Engineer: The target is a DUF3467 domain-containing protein from a Chloroflexota bacterium. The site spans helices and strands, with aromatic and aliphatic side chains lying among polar and charged ones. How does a nanobody cover the greasy parts while leaving the polar groups with partners?

The target sequence is: MEADPELITIVEGPPPEFRTVNDEWMYSLLDSARPFFISLCQVRSLKGQILMERCQRTWHAQRSIHLDFPTMSGLRKQLEIVAAKYEALPEGDLLNLWVRHQPQDIQDNMPRRADEDEA

The starting nanobody is: DVQLVESGGGLVQPGGSLRLSCAASGRSISAFIMGWFRQAPGKAREFVVAIYSDGSTDDAVSLEGRFTISRDNAKNTVYLQINSLRPEDTAVYYCASRELFNPRLPLRPENFDYWGQGTLVTVSS

Predicted complex (target, then binder):
């Protein structure tokens, strides 16, 4: 029996927002054979360290793990998580998840500026 | 933002044991990958062992179990237990930390964020 894909599921709260990022370390994630983008999703969660450790265990097993999230339209999507970082901050813990995607995969979850919507 | 200070190095005889400590300050290391590296004279710094936040470990090159990493989150400290020391274990041992979990970044020196100054282990024959 094939195992189901490993997921981190966002079930509560508003749809997550993504920010395309350009940190120097992220160039090691890019693949010249196929273009894709890396975007950051930040999640406030008391279980964030447990979730990051699940990512690590999944990757040690040479399997992928995906972020399962709702779009602003209400449809759900899944994007591969390629990196994770947990921060214990005074204002609350922050789970940073980097996802790999094509440009159209997160358009419904990116904030748009008013000047960018002018036509 | 993380300062790492190694201690416990010294002169030991072959077959002996040594425990190195790495005290961290500035931030909690409970969610970090913590690693030990070593650099023998005239050689590149090489990976020895790492511990993940869930307590699992990776040994880069050793199948013998002579190097054991452990973590004490209450003391914000990691340890390296070295058993059955050999002259080829003579090196400066470095503690390093990495916040980012990324399976495509190997456990190499350039992929760690903060470093201690090192502690010398000499194994005399």
């Amino acid at each position: 029996m094939e195992a189901d894909p490993e997921l981190i599921t966002i079930v509560e709260g508003p749809p997550p927002e993504f920010r395309t990022v350009n940190d120097e370390w992220m160039y090691s994630l890019l693949d010249s054979a196929r273009p894709f983008f890396i975007s950051l999703c930040q999640v406030r969660s008391l279980k964030g360290q447990i979730l990051m450790e699940r990512c690590q265990r999944t990757w040690h097993a040479q399997r992928s793990i995906h972020l399962d999230f709702p779009t602003m339209s209400g449809l759900r999507k899944q994007l591969e998580i390629v990196a994770a970082k947990y921060e214990a901050l005074p204002e609350g813990d922050l789970l940073n998840l980097w996802v790999r995607h094509q440009p159209q995969d997160i358009q419904d979850n990116m904030p748009r500026r008013a000047d960018e919507d002018e036509a | 933002d993380v300062q790492l200070v190694e201690s416990g190095g010294g002169l030991v005889q072959p077959g002996g044991s040594l425990r190195l400590s790495c005290a961290a300050s500035g931030r909690s290391i409970s969610a970090f990958i913590m690693g030990w590296f070593r650099q023998a004279p005239g050689k590149a710094r090489e990976f020895v062992v790492a511990i993940y936040s869930d307590g699992s470990t990776d040994d880069a090159v050793s199948l013998e179990g002579r190097f054991t990493i452990s973590r004490d989150n209450a003391k914000n400290t990691v340890y390296l237990q070295i058993n059955s020391l050999r002259p080829e274990d003579t090196a400066v041992y470095y503690c390093a930390s990495r916040e980012l979990f990324n399976p495509r970044l190997p456990l190499r020196p350039e992929n760690f964020d903060y470093w201690g100054q090192g502690t010398l282990v000499t194994v005399s024959s």

Analyst: Every structure and binding outcome here is computed rather than measured. Numbering runs sequentially along each chain, with no antibody scheme. At the start, the nanobody's CDR1 sits by target Q49 and Y86, and CDR2 lies along the helix bearing E53, Q56 and H60. CDR3 reaches both helices and strands, and its E99 forms a salt bridge with target K85. Each trial is compared with the working design, the best one so far.

Engineer: Take P103D with L105H, both in CDR3. Is that pair neutral as far as binding goes?

Analyst: No, it's predicted to be very detrimental, so the starting design stays. Binder P103 rests against target W59, while L105 only grazes target S28. The variant has no reliable pose from which to read new contacts. Putting a carboxylate in place of a rigid, nonpolar ring beside a tryptophan is a plausible cause, but the trial doesn't separate the two swaps.

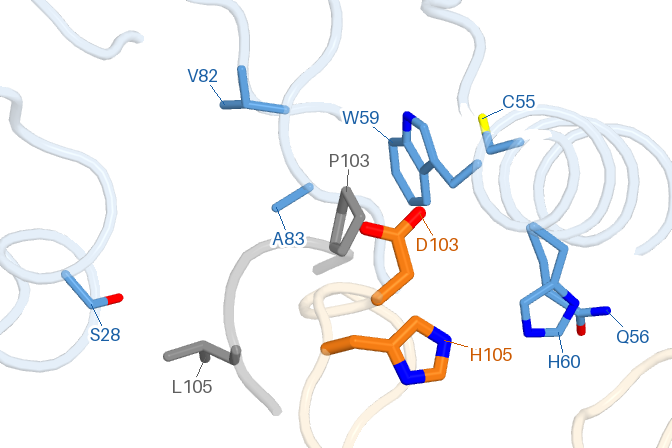
P103D and L105H are laid onto the earlier pose near target S28, W59 and V82, with old side chains gray, new ones orange and target residues blue. Each close-up shows one of several predicted models, with close polar atoms joined by dashes; the description keeps to bonds found in a majority of the models.

Engineer: Does L100S hurt the nanobody's binding?

Analyst: Yes, it hurts predicted binding badly, and we leave it out. The leucine, in CDR3, nestles against two target tryptophans, W25 and W98. With serine, no dependable complex emerges. A small hydroxyl side chain probably cannot cover those rings, and since this swap comes alone, the loss belongs to position 100.

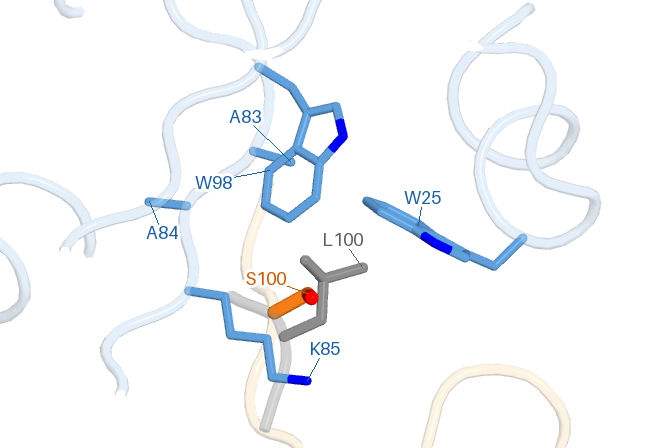
L100S is shown with target W25, A83 and W98.

Engineer: Could A31Y with L105F cost the binder some of its grip?

Analyst: Yes, the modelled grip loosens a great deal, and neither swap is kept. In CDR1, tyrosine retains the alanine's contacts with target Q49 and Y86 and adds A88. In CDR3, F105 lies against target W25 and L29, where leucine merely brushed S28. However, binder S30 loses its backbone hydrogen bond to Q49, and binder S53 comes away from target E53. The larger rings may shift the loops, though these contacts don't fully explain so large a fall.

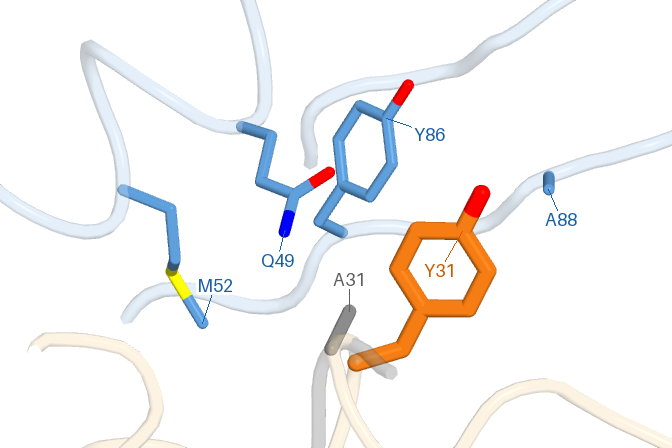
A31Y is shown with target Q49, Y86 and A88.

Engineer: Can you tell me whether S30F with S56W improves or worsens binding?

Analyst: The prediction is that it improves it, and both swaps enter the working design. In CDR1, S30 trades its backbone hydrogen bond to target Q49 for a phenyl ring lying against Q49 and Y86. In CDR2, S56 gives up a hydrogen bond to target Q56, and the tryptophan settles against H60.

Binder S53 and D54 now form backbone hydrogen bonds to Q56, and D54 meets target R57, although S53 loses touch with E53. The likely benefit is more surface covered while Q56 still has polar partners. Neither swap can claim that alone.

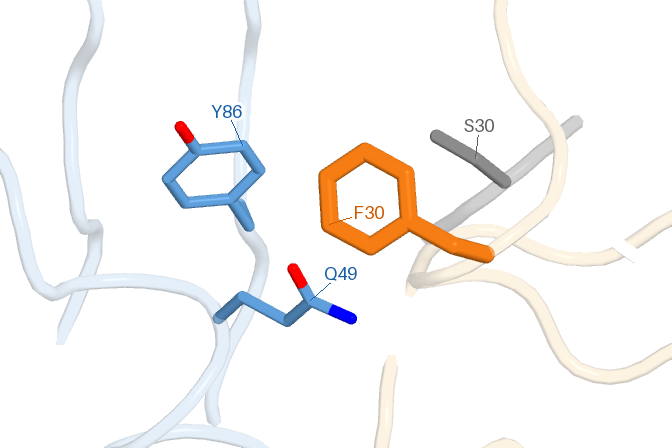
S30F is shown with target Q49 and Y86.

Engineer: Does F101L impair binding to the target?

Analyst: Yes, predicted binding is severely impaired, so phenylalanine stays. This CDR3 residue presses against M52 and Q56 on a target helix, and its backbone hydrogen-bonds to the backbone of A84 on a strand. The leucine variant cannot be placed with any certainty. Leucine is hydrophobic too and could in principle make the same backbone bond, so I infer that the ring's size and flat shape matter.

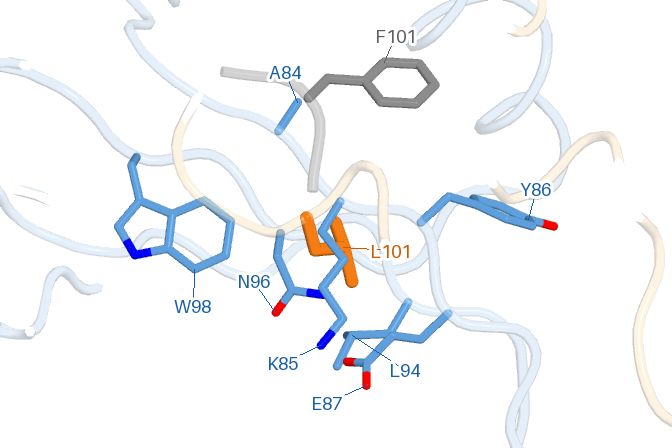
F101L is laid onto the earlier pose, with target A84, K85, Y86 and W98.

Engineer: If we introduced F30T and R104N, should we expect the binder to improve?

Analyst: No, expect no meaningful change, and the working design stands. Threonine gives up the ring's packing on target Q49 and Y86 but recovers the backbone hydrogen bond to Q49. In CDR3, R104 leans on target L29 while sitting near another positive charge, target R100. Asparagine removes that pairing but only skims S28 and L29. Gains and losses may cancel, or both swaps may matter little.

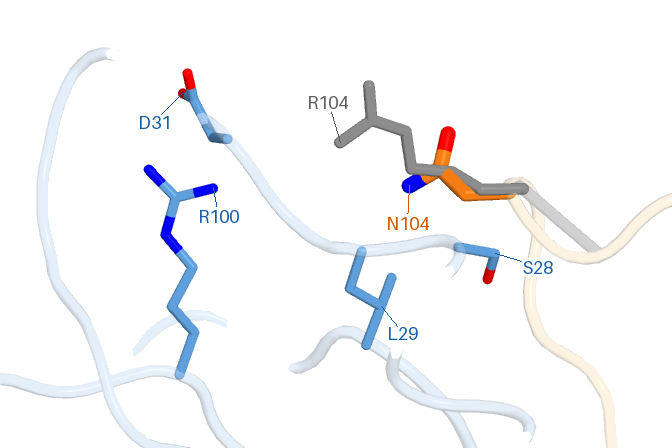
R104N is shown with target S28, L29 and R100.

Engineer: Is L100F a neutral change for binding?

Analyst: Yes, it's computed to be about neutral, and we keep leucine. Phenylalanine holds on to target W25 and W98 and also reaches A83. Over in CDR2, S53 loses its hydrogen bonds to target Q56 and D54 loses its backbone bond to the same residue, which may offset the added packing. Taken with the serine result, this suggests that position 100 needs hydrophobic bulk but allows some choice of shape.

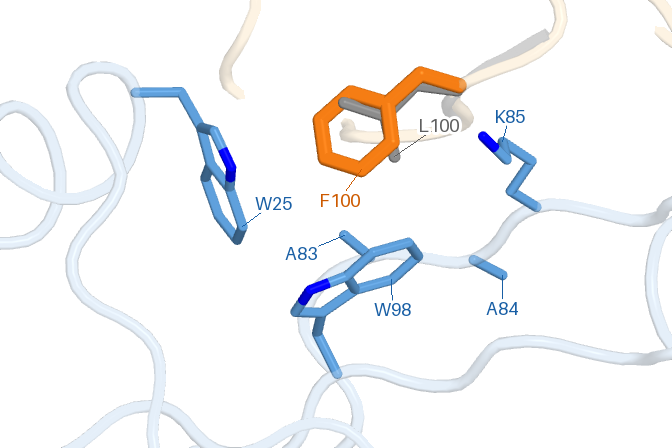
L100F is shown with target W25, A83 and W98.

Engineer: Does N102S with R104H hurt binding?

Analyst: No, it's predicted to help, and both CDR3 swaps are carried forward. In the design going in, N102 hydrogen-bonds to target S28 and touches L29 and A83. Serine keeps A83 and bonds instead to the backbone of target V82. H104 keeps the arginine's contact with L29, adds V82, and no longer sets a like charge beside target R100. Binder L105 also comes to rest on target W25.

The loop seems to fit the strand better. Charge relief may contribute, but the pair containing R104N also removed that charge without a net gain, and neither of the present swaps is tested alone.

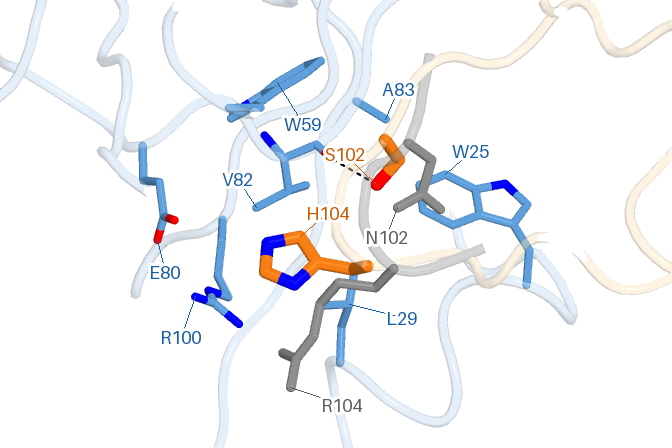
N102S and R104H are shown with target L29, V82, A83 and R100.

Engineer: Could Y52R with F101K weaken the binder's hold?

Analyst: Yes, the predicted hold is far weaker, and we discard both. Y52 in CDR2 lies against target H60, and F101 links the helix at M52 and Q56 to the strand at A84. The variant yields no trustworthy pose. Both swaps replace an aromatic ring with a flexible cation. Since even leucine fares badly at 101, lysine there could be enough to explain this, which leaves the effect of R52 unknown.

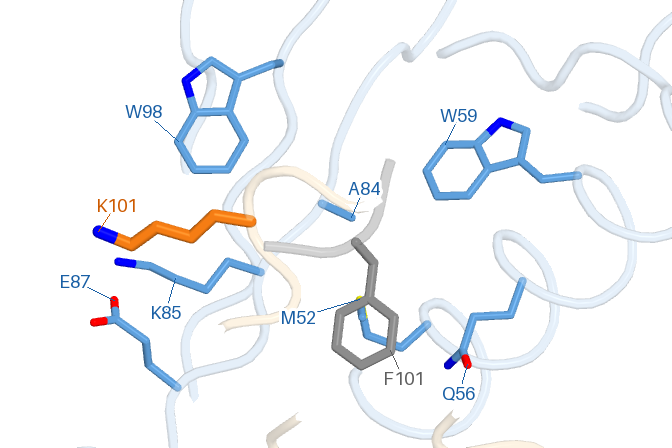
F101K is laid onto the earlier pose, with target M52, Q56, W59 and A84.

Engineer: Can you tell me whether Y52W makes binding better or worse?

Analyst: Better, by the prediction, and W52 joins the working design. Here tyrosine touches only target H60, whereas tryptophan spans both Q56 and H60. Binder F30 also gains contact with target M52, and binder D54 adds a hydrogen bond to the backbone of R57. This swap stands alone, so it earns the credit. The broader ring probably covers more of the helix and helps seat the neighbouring residues.

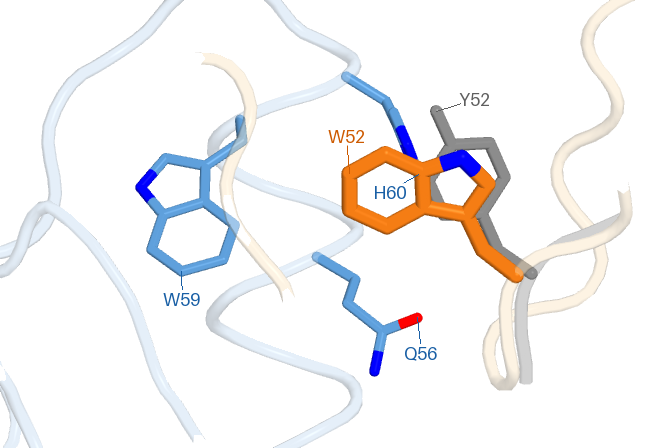
Y52W is shown with target Q56, W59 and H60.

Engineer: Does D54S impair binding?

Analyst: No, modelled binding is left essentially intact, and aspartate stays. In CDR2, D54 touches target E53, Q56 and R57, and hydrogen-bonds to Q56, H60 and the backbone of R57. Serine engages only Q56, keeping the backbone bond and adding another hydrogen bond. The contacts alone don't explain why losing the rest costs so little. Perhaps those bonds barely repay the cost of stripping water from a carboxylate near E53.

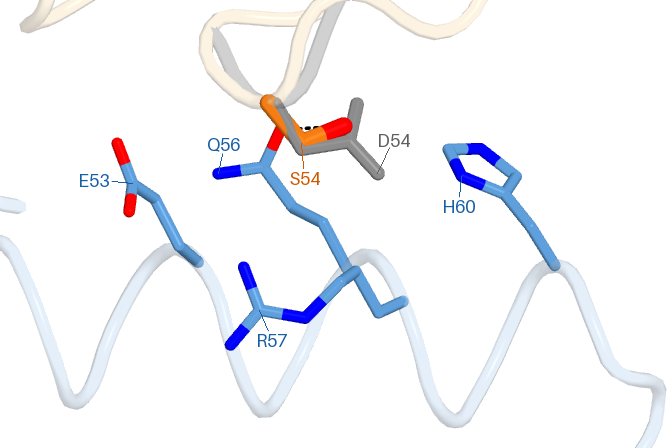
D54S is shown with target E53, Q56, R57 and H60.

Engineer: If we introduced F101P, should we expect an improvement?

Analyst: No, expect a steep decline, so it isn't adopted. No credible pose replaces the one in which F101 contacts target M52, Q56 and A84. Proline lacks the phenyl ring, has no backbone NH to donate and restricts the loop's shape. The backbone changes could add to the damage, but the leucine result suggests that losing the ring is sufficient.

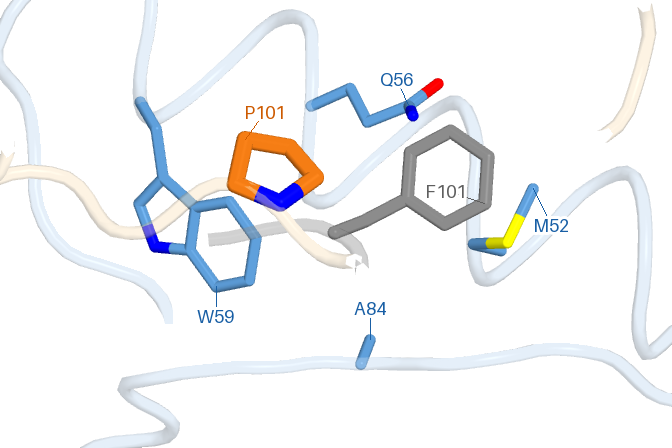
F101P is shown with target M52, Q56, W59 and A84.

Engineer: Is F30W with F101D neutral for binding?

Analyst: No, it's predicted to be strongly detrimental, and both phenylalanines stay. F30 by now lies against target Q49, M52, E53 and Y86, and F101 meets M52 as well. The variant's placement is too uncertain to give contacts. Aspartate at 101 would bring a charge against methionine while removing the ring, in keeping with the other losses there. That tells us little about tryptophan at 30.

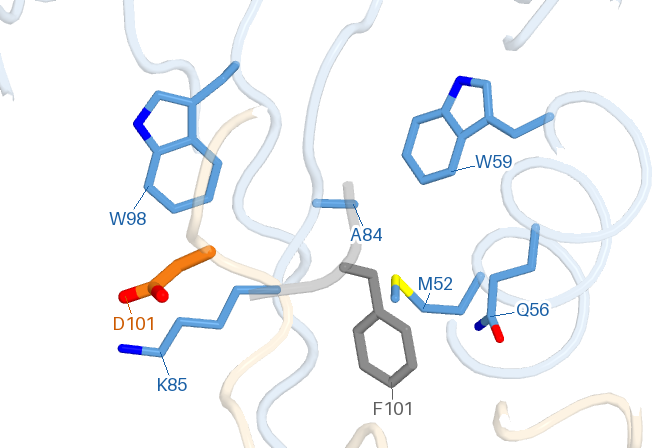
F101D is laid onto the earlier pose, with target M52, Q56, W59 and A84.

Engineer: Does L100T with P103H hurt binding?

Analyst: Yes, computed binding suffers greatly, and the working design is unchanged. L100 at this stage covers target W25, A83 and W98, and P103 sits against W59. The variant finds no convincing pose. Threonine is shorter and more polar than leucine, so it may share serine's shortcoming. Histidine may also disturb a turn set by proline, but the effects can't be separated.

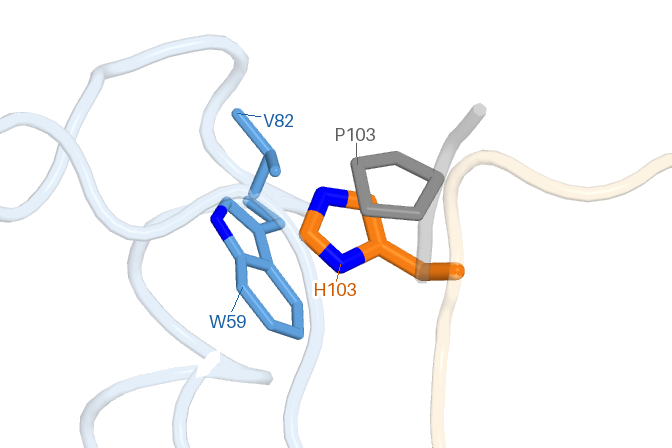
P103H is laid onto the earlier pose, with target W59 and V82.

Engineer: Could D54Y with P103K cost the binder some grip?

Analyst: Yes, the predicted grip loosens sharply, and neither is kept. D54's hydrogen bonds along the target helix and P103's contact with W59 give way to a complex that can't be modelled reliably. Serine shows that the charge at 54 is dispensable, but tyrosine may be too bulky there. Alternatively, losing the proline may be responsible, as every variant lacking it does far worse, though always alongside another swap.

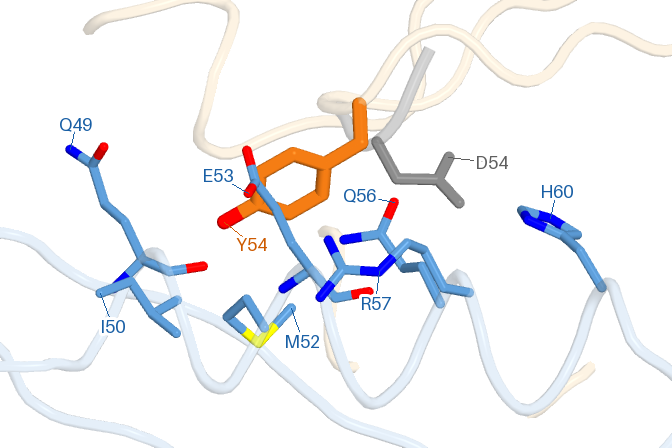
D54Y is laid onto the earlier pose, with target E53, Q56, R57 and H60.

Engineer: Which design comes out best overall?

Analyst: The one carrying S30F, Y52W, S56W, N102S and R104H. It is predicted to bind far better than the start, with a confidently modelled interface.

Its sequence is: DVQLVESGGGLVQPGGSLRLSCAASGRSIFAFIMGWFRQAPGKAREFVVAIWSDGWTDDAVSLEGRFTISRDNAKNTVYLQINSLRPEDTAVYYCASRELFSPHLPLRPENFDYWGQGTLVTVSS

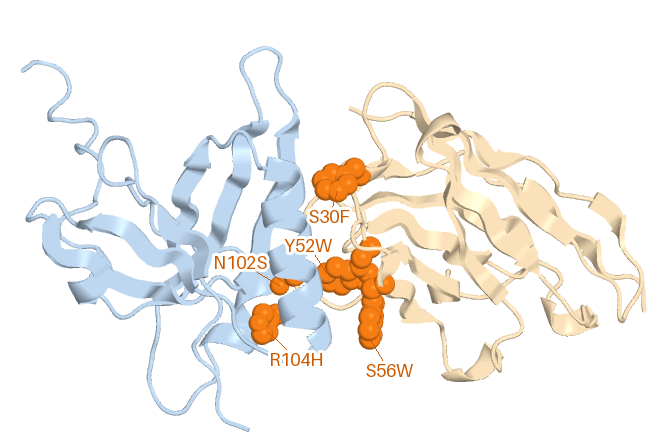
The final complex shows the target in pale blue and the binder in pale orange, with side chains that differ from the start as orange spheres.

Engineer: So what does this target want from a binder?

Analyst: The predictions favor a hydrophobic CDR3 core. Binder position 101 wants phenylalanine against target M52 and Q56, with its backbone bonded to A84. Position 100 wants leucine or phenylalanine against W25 and W98. Proline at 103, against W59, is the cautious choice, though it is never changed alone. Serine at 102 and histidine at 104 are favored as a pair beside V82 and A83. The salt bridge from binder E99 to target K85 is present but untested.

Along the helix, the predictions favor tryptophan at binder 52, covering Q56 and H60, and the pairing of F30 with W56. Position 54 accepts aspartate or serine, either of which hydrogen-bonds to Q56. They argue against replacing F101, putting small polar residues at 100, or combining Y31 with F105, where added bulk brings new contacts but much weaker predicted binding.